Scientist: How does a nanobody hold a site made mostly of loops, where charged side chains, a tyrosine and exposed backbone lie close together? The target is a ComEA family DNA-binding protein from Myxococcota.

Target sequence: MATSLDAGVAPVLASAPVPAPPPPPPAEPPSTPVLTPPPPSSARATPDDPVYVNYASAEQLRRLPGVGPKRAEAIVALRARMGRFQRIEDLLRVKGIGRSTIKKWRPLLRLDMPYVDGGAP

Starting nanobody: QVQLVESGGGLVQSGDSLRLSCTASGRVFGLGFTGWYRQAPGKRRELVADINIAGVPSYADSVKGRFTISRDNTKDTVYLQMNSLKPEDTAVYYCNAFDFSSRVAYWGKGTQVTVSS

Structure prediction before any mutation:
């Protein structure tokens, strides 16, 4: 029958070594993808559910107040031209985005990757 | 499954140069952001440089003018040329790719760069 394993005190007299723990079964292929956040809801951005502006699609950018389809496309186009936004003030280059808008967005957006503390394997 | 493998790290003196390379086992570069992060002891991982889909590079302020990123999609390789190295650049450097379509991020295991004064 199954015997319980006694950790750390096995006598030298044990002559039948317990087999090494079985390897876990191979995981299915998606074990490498870093967990990305689930697609955000269509709900407005909040400080606890911000928009990650360098990684957001045009649809996700519309979660920011005052961003419709045309402004979202303009943000994506600016991002492609600049490489990435490095400061929130880079968004001032989009027509119709002013300093008052930036102030409102500051708690609602992030510039970093949504899952950056992931590990290297 | 795609793997990213960094190389080119090592121990150098302040003012020296190093070139890091990262080779992918599959085609992931050019599908989104591709670049380099670093993590010094006791600090959080930070972006050093990356290249977007259009090939436009971006750099952290601390490395601008000293580091240059480039990408060779025919070799599935991204490079980081690091000039005028400082002790503050000491860190493990990680290769990274983010695919906008699949929304998957890929990370290498890292290569140690140590800059002595």
């Amino acid at each position: 029958m199954a015997t319980s394993l006694d950790a750390g005190v096995a006598p030298v007299l044990a002559s039948a070594p317990v087999p090494a723990p079985p390897p876990p079964p191979p995981a299915e292929p998606p074990s490498t993808p870093v967990l990305t956040p689930p697609p955000p809801s269509s709900a407005r951005a909040t400080p606890d559910d911000p928009v990650y502006v360098n990684y957001a699609s045009a649809e996700q950018l519309r979660r920011l107040p005052g961003v419709g389809p045309k402004r979202a496309e303009a943000i994506v186009a600016l991002r492609a031209r600049m490489g990435r936004f490095q400061r929130i003030e880079d968004l001032l280059r989009v027509k119709g985005i002013g300093r008052s808008t930036i102030k409102k967005w500051r708690p609602l957006l992030r510039l970093d990757m949504p899952y950056v503390d992931g590990g290297a394997p | 499954q795609v793997q990213l493998v960094e190389s080119g790290g090592g121990l150098v003196q302040s003012g020296d140069s190093l070139r890091l390379s990262c080779t992918a086992s599959g085609r992931v570069f050019g599908l989104g952001f591709t670049g380099w992060y670093r993590q010094a002891p006791g600090k959080r991982r930070e972006l050093v440089a990356d290249i977007n889909i259009a090939g436009v590079p971006s750099y952290a302020d601390s490395v601008k003018g000293r580091f240059t990123i480039s990408r060779d999609n025919t070799k599935d390789t991204v490079y980081l040329q690091m000039n005028s190295l400082k002790p503050e650049d000491t860190a493990v450097y990680y290769c990274n790719a983010f695919d906008f379509s699949s929304r998957v991020a890929y990370w290498g295991k890292g290569t140690q760069v140590t800059v002595s004064s």

Colleague: It has to cover nonpolar surface while finding partners for the polar groups it buries. Every structure and effect here is predicted, and none is measured. Numbering runs sequentially along each chain, without an antibody scheme, and all mutations are in the binder.

Scientist: Do F33V and V104Y together leave predicted binding increased, decreased or unchanged?

Colleague: Greatly decreased. In CDR1, F33 lies against the target's N54, Y55, G83 and R84, while V104 in CDR3 meets target P33. The variant has no reliable pose. Valine probably cannot span what the ring covers, though the bulkier Y104 may also interfere. The starting sequence remains the working design.

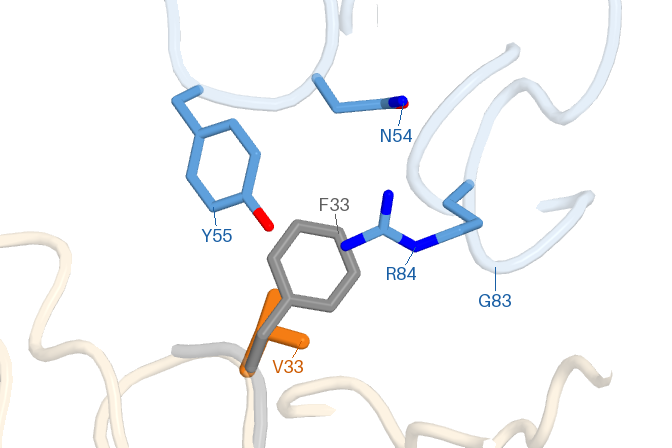
F33V is shown by target N54, Y55, G83 and R84, with the old side chain gray, the new one orange and target residues blue. Dashes in these pictures mark polar contacts in a single prediction; the description keeps to bonds found in a majority of the models.

Scientist: Is the predicted effect of D50T with S58G on affinity positive, negative or null?

Colleague: Strongly negative. Both CDR2 residues engage target R84, D50 through a salt bridge and S58 through packing. Threonine removes the charge and glycine the side chain, which may be why the variant cannot be placed with confidence.

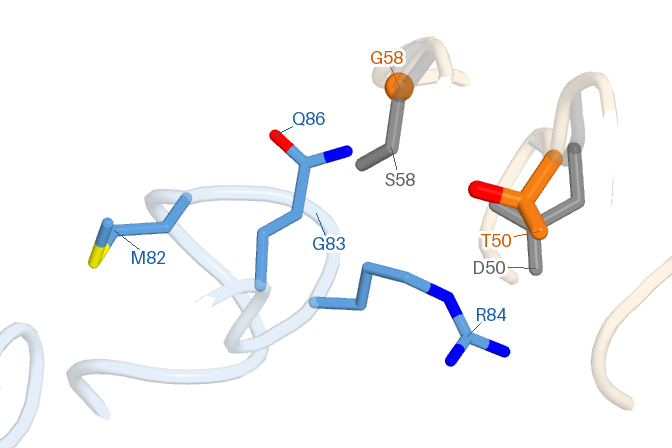
D50T and S58G are shown with target M82, G83, R84 and Q86.

Scientist: Would F33E with F100S hurt the binder's grip?

Colleague: Yes, it is predicted to weaken binding severely. F33 and CDR3's F100 both rest against target Y55, and no dependable pose remains after the swap. Two smaller, polar side chains are probably poor cover for that aromatic ring.

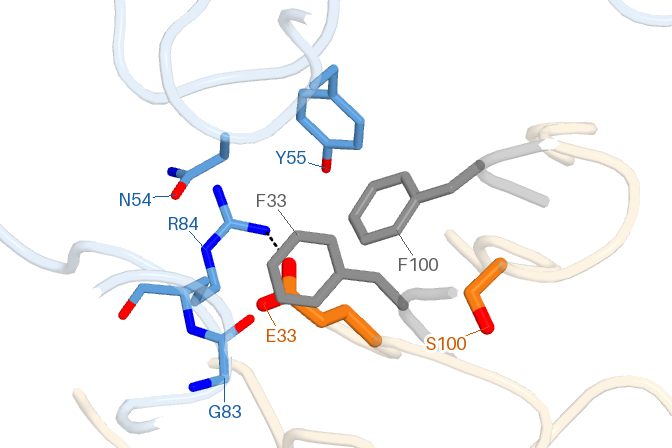
F33E and F100S appear beside target N54, Y55, G83 and R84.

Scientist: What are V56A and P57W likely to do to binding?

Colleague: Diminish it sharply, by the prediction. In CDR2, V56 covers target G83, while P57 makes no consistent contact. The variant's placement is uncertain. Alanine may be too short to reach the glycine, or losing proline may loosen the binder's backbone.

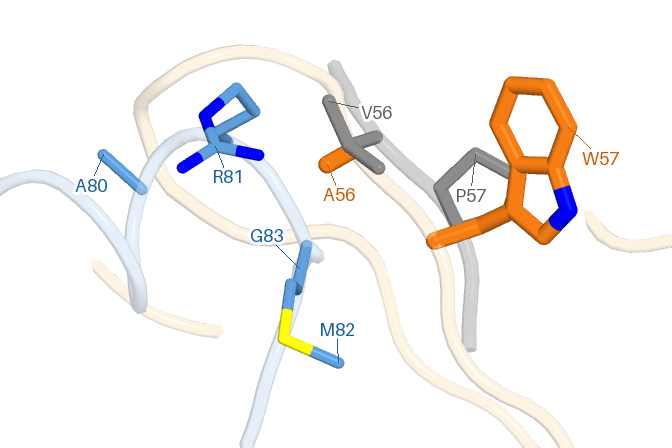
V56A and P57W are drawn with target A80, R81, M82 and G83.

Scientist: Does the variant with S58T and Y59Q bind less well than the working design?

Colleague: No, it is predicted to bind better. In CDR2, S58 touches only target R84, whereas T58, with its extra methyl, also reaches target Q86. Q59 keeps the hydrogen bond to Q86, which uses the binder's backbone and so needs no tyrosine ring. The pose shifts, bringing framework R44 against target D117. The added packing may explain the gain, but neither mutation can take sole credit. Both enter the working design.

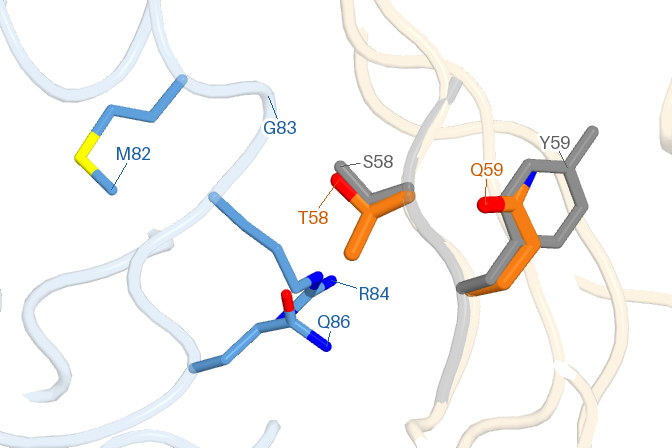
S58T and Y59Q are shown near target G83, R84 and Q86.

Scientist: Are D50N and V56H expected to increase affinity?

Colleague: No, a large decrease is expected, with no trustworthy pose. Asparagine is about the size of aspartate but cannot form the salt bridge to target R84. That suggests the charge matters, although histidine could also crowd the spot where V56 meets target G83.

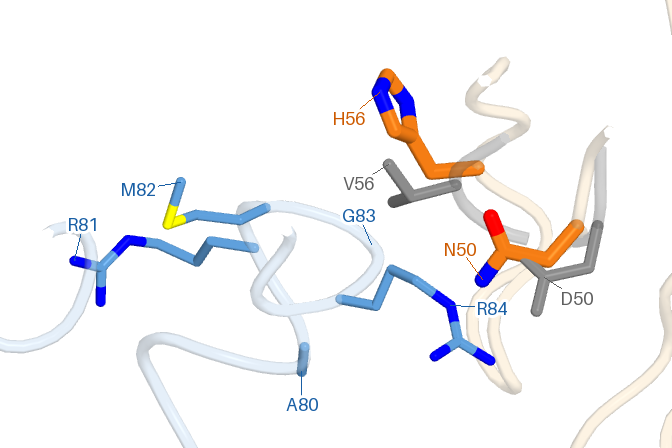
D50N and V56H appear with the target stretch from A80 to R84.

Scientist: How would you classify the effect of D50H with F100Y?

Colleague: Computed binding is greatly decreased. F100 only grazes target N54 and Y55 in the working design, so losing the salt bridge from D50 to target R84 seems the likelier cause. Without a credible pose for the variant, the added hydroxyl cannot be ruled out.

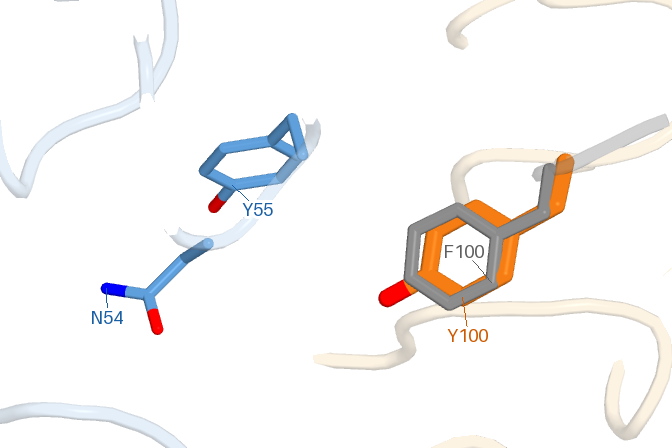
F100Y is shown beside target N54 and Y55.

Scientist: Is the effect of T58N with A105G positive, negative or null?

Colleague: Strongly negative for predicted affinity, and the pose is unresolved. Asparagine lacks the branched shape that T58 sets against target R84 and Q86. In CDR3, A105 forms a backbone-to-backbone hydrogen bond with target L35. Glycine could still make that bond, but its flexibility may unsettle the segment.

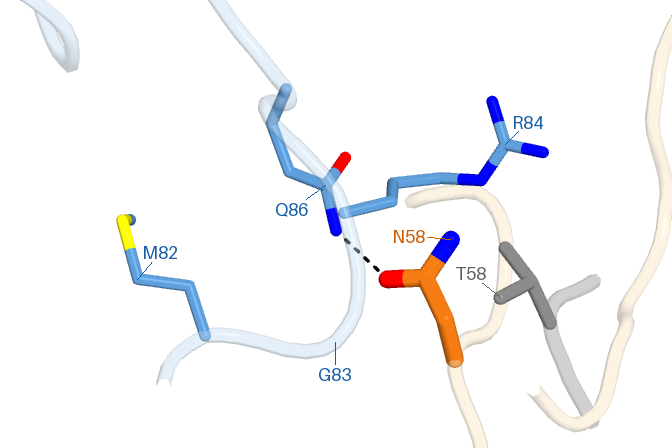
T58N is drawn with target M82, G83, R84 and Q86.

Scientist: Would V56T with A105W loosen the hold on the target?

Colleague: Yes, modelled binding is far weaker, with no convincing placement. Threonine keeps valine's shape but brings a hydroxyl to the contact with target G83. Tryptophan may be too large where the binder's backbone pairs with target L35.

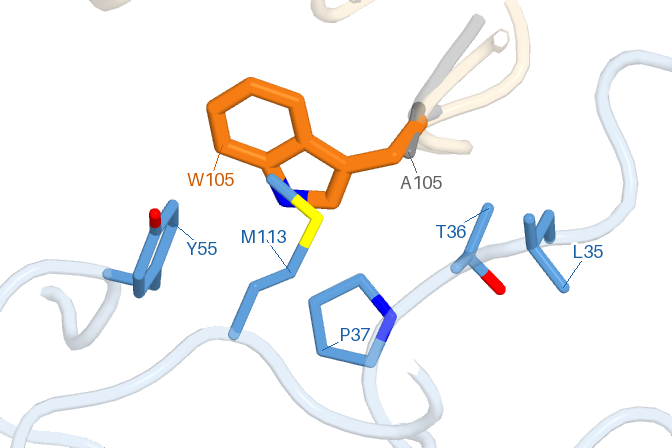
A105W appears with target L35, T36, P37, Y55 and M113.

Scientist: What is a step combining F33Q and A105H likely to do?

Colleague: Likely diminish binding greatly, according to the prediction. Glutamine replaces the ring lying against target N54, Y55 and R84 with a flexible amide, and histidine adds bulk beside target L35. Either could disrupt the fit, and the new contacts cannot be assigned.

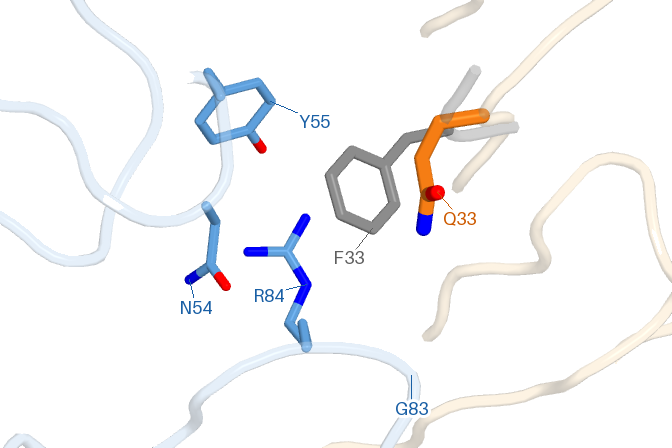
F33Q is shown among target N54, Y55, G83 and R84.

Scientist: Does the variant with F33R and Q59Y bind less well than the working design?

Colleague: Yes, far less well in the prediction, which finds no reliable pose. Arginine puts a positive charge where F33 meets target R84, so repulsion is plausible. Q59Y restores the original residue at the backbone bond to target Q86, and may give back some of the earlier gain.

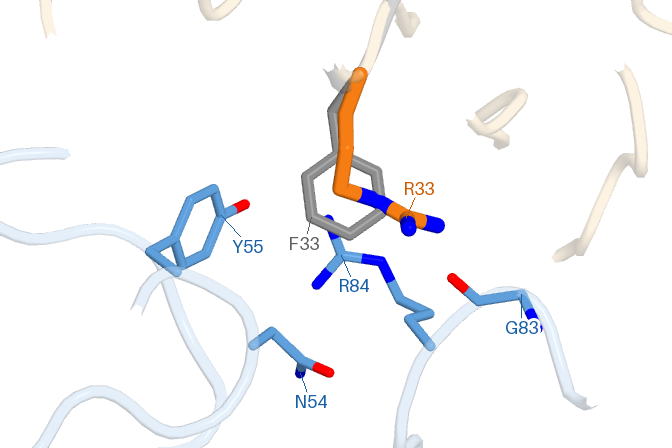
F33R is drawn beside target N54, Y55, G83 and R84.

Scientist: Should we expect D50L with A105Y to raise affinity?

Colleague: No, a steep drop is expected. Leucine offers target R84 no countercharge, and tyrosine puts a large ring where alanine approaches target L35. Both are plausible costs, but the variant's position is too uncertain to tell them apart.

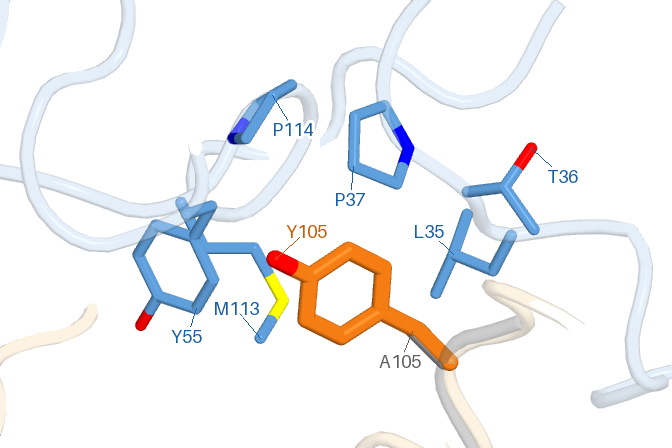
A105Y is shown near target L35, P37, Y55 and M113.

Scientist: With F33L and Q59Y, is binding increased, decreased or unchanged?

Colleague: Decreased, in the prediction. L33 keeps the packing against target Y55 but loses it at N54 and R84, and Y59 only brushes target Q86. As the pose shifts, binder D50 gains packing with target R84 and binder N96 with target M113, while binder R44 leaves target D117. This variant differs from the F33R one only at position 33, so leucine is tolerated better than arginine there. The working design stays as it is.

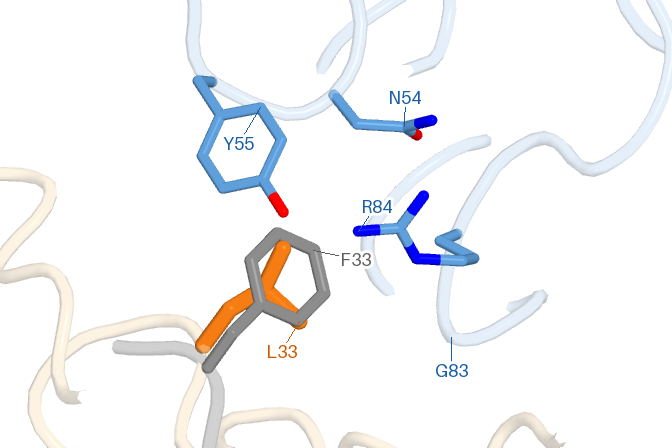
F33L appears with target N54, Y55, G83 and R84.

Scientist: Are T58N and N96W positive, negative or null for affinity?

Colleague: Strongly negative, as computed. The threonine against target R84 and Q86 is again removed. N96 in CDR3 has only a glancing contact with target M113, but that need not mean there is room for tryptophan. No clear pose emerges to settle the cause.

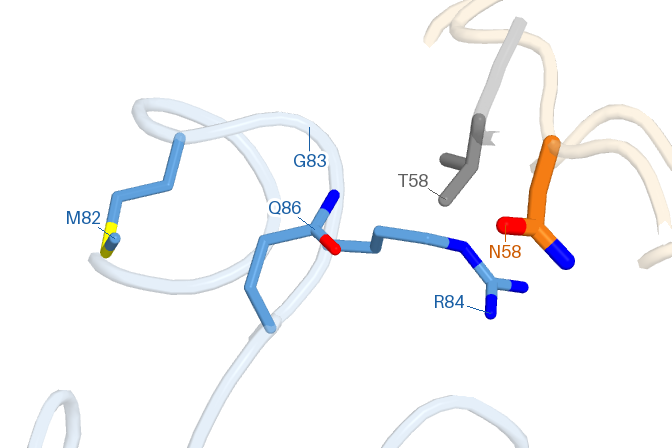
T58N is shown beside target M82, G83, R84 and Q86.

Scientist: Would F33Y with A54L hurt the binder's grip?

Colleague: No, it is predicted to improve it. Y33 keeps the ring against target N54, Y55 and R84 and adds a hydrogen bond to the backbone of N54. In CDR2, A54 scarcely reaches A80 on a target helix, whereas L54 packs against it. The pose shifts, so binder D50 gains packing with target R84 and binder R103 loses a hydrogen bond to target Q60. The hydroxyl and the longer nonpolar side chain may both help, and both mutations join the working design.

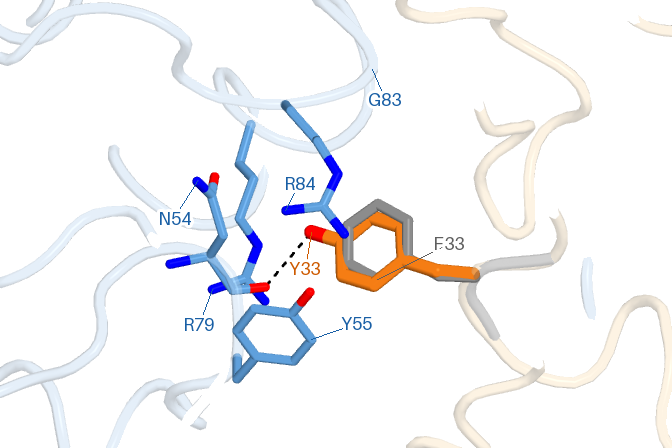
F33Y is drawn with target N54, Y55, R79, G83 and R84.

Scientist: What are Y33F and A105T likely to do?

Colleague: Diminish predicted binding greatly. F33 still packs in the same place, now also against target G83, but has no hydroxyl to bond with target N54. A105 rests against target L35, whereas T105 only skims target P33 and V34 in a shifted pose. Phenylalanine serves in earlier working designs, so the threonine may bear part of the blame.

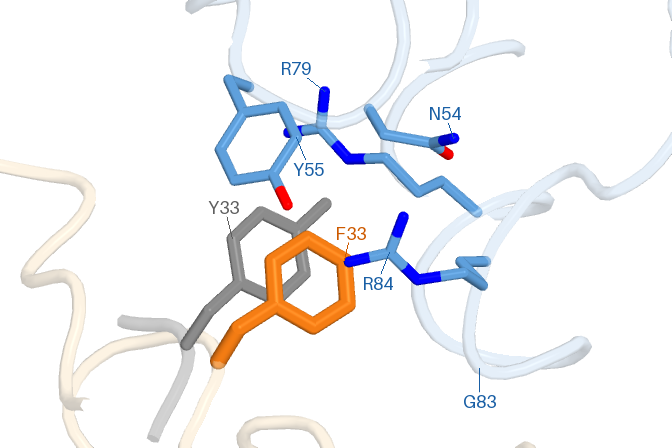
Y33F appears beside target N54, Y55, R79, G83 and R84.

Scientist: Does the variant with F98M and V104Q bind less well than the working design?

Colleague: Yes, it is predicted to bind far less well. In CDR3, M98 keeps the contact F98 makes with target Y55 and adds target M113, while Q104 trades a faint touch on target L35 for one on P37. The pose moves, and binder R103 loses its hydrogen bond to the backbone of target Y55. That loss and the missing ring may matter, but the contacts do not fully explain so large a drop.

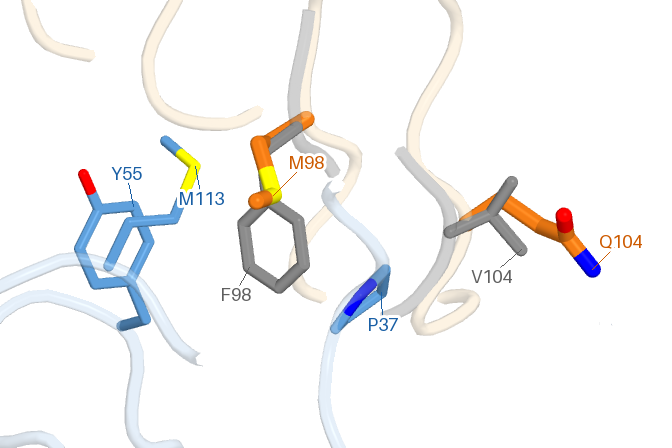
F98M and V104Q are shown with target P37, Y55 and M113.

Scientist: Is D50M with T58H expected to increase affinity?

Colleague: No, a large decrease is expected, and the variant lacks a dependable pose. Methionine cannot replace the salt bridge to target R84, and histidine may fit poorly where threonine lies against target R84 and Q86.

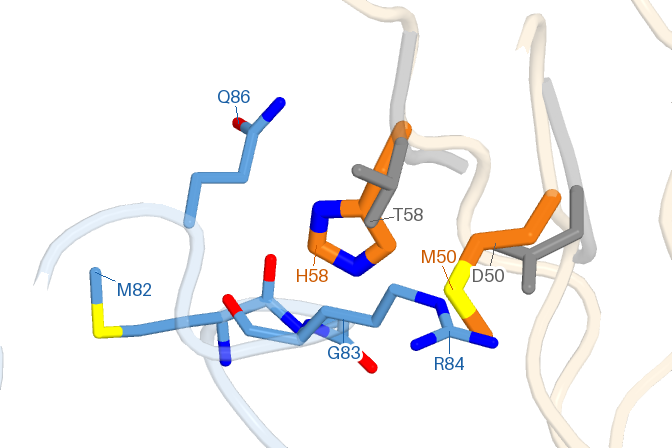
D50M and T58H are drawn near target M82, G83, R84 and Q86.

Scientist: Which design is best overall?

Colleague: The one carrying F33Y, A54L, S58T and Y59Q. It is predicted to bind far better than the start, with moderate confidence in the modelled interface.

Its sequence is: QVQLVESGGGLVQSGDSLRLSCTASGRVFGLGYTGWYRQAPGKRRELVADINILGVPTQADSVKGRFTISRDNTKDTVYLQMNSLKPEDTAVYYCNAFDFSSRVAYWGKGTQVTVSS

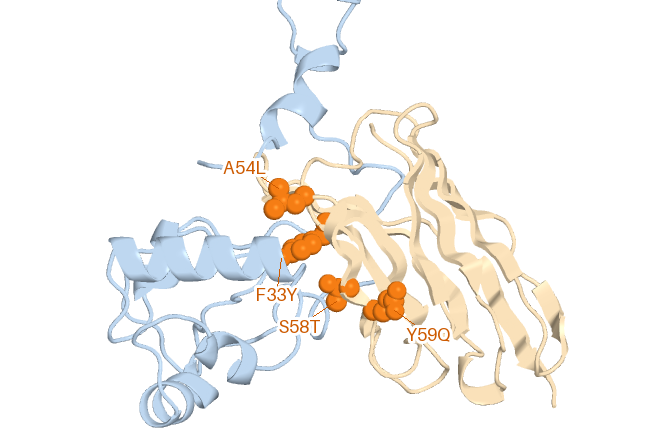
The whole final complex shows the target in pale blue, the binder in pale orange and side chains that differ from the start as orange spheres.

Scientist: So what does this target want from a binder?

Colleague: The predictions favor surrounding the target's R84 and Y55. R84 takes a negative charge from binder D50, with packing from L47 and a compact, branched T58. Y55 takes aromatic neighbors in binder F98 and F100, plus hydrogen bonds from Y37 and R103. Binder position 33 links the two, and the favored residue is tyrosine, which offers both a ring and a bond to the target's backbone. Nonpolar binder residues at 54 and 56 cover target A80 and G83, and the backbone of binder Q59 holds target Q86.

The predictions disfavor removing the charge at binder position 50, losing the ring at 33, replacing valine at 56 with something smaller or more polar, and swapping alanine at 105 for glycine or bulkier residues. Because every step changes two residues, these preferences are inferences from recurring patterns. What the predictions favor is modest additions that extend existing contacts while keeping the salt bridge and aromatic packing intact.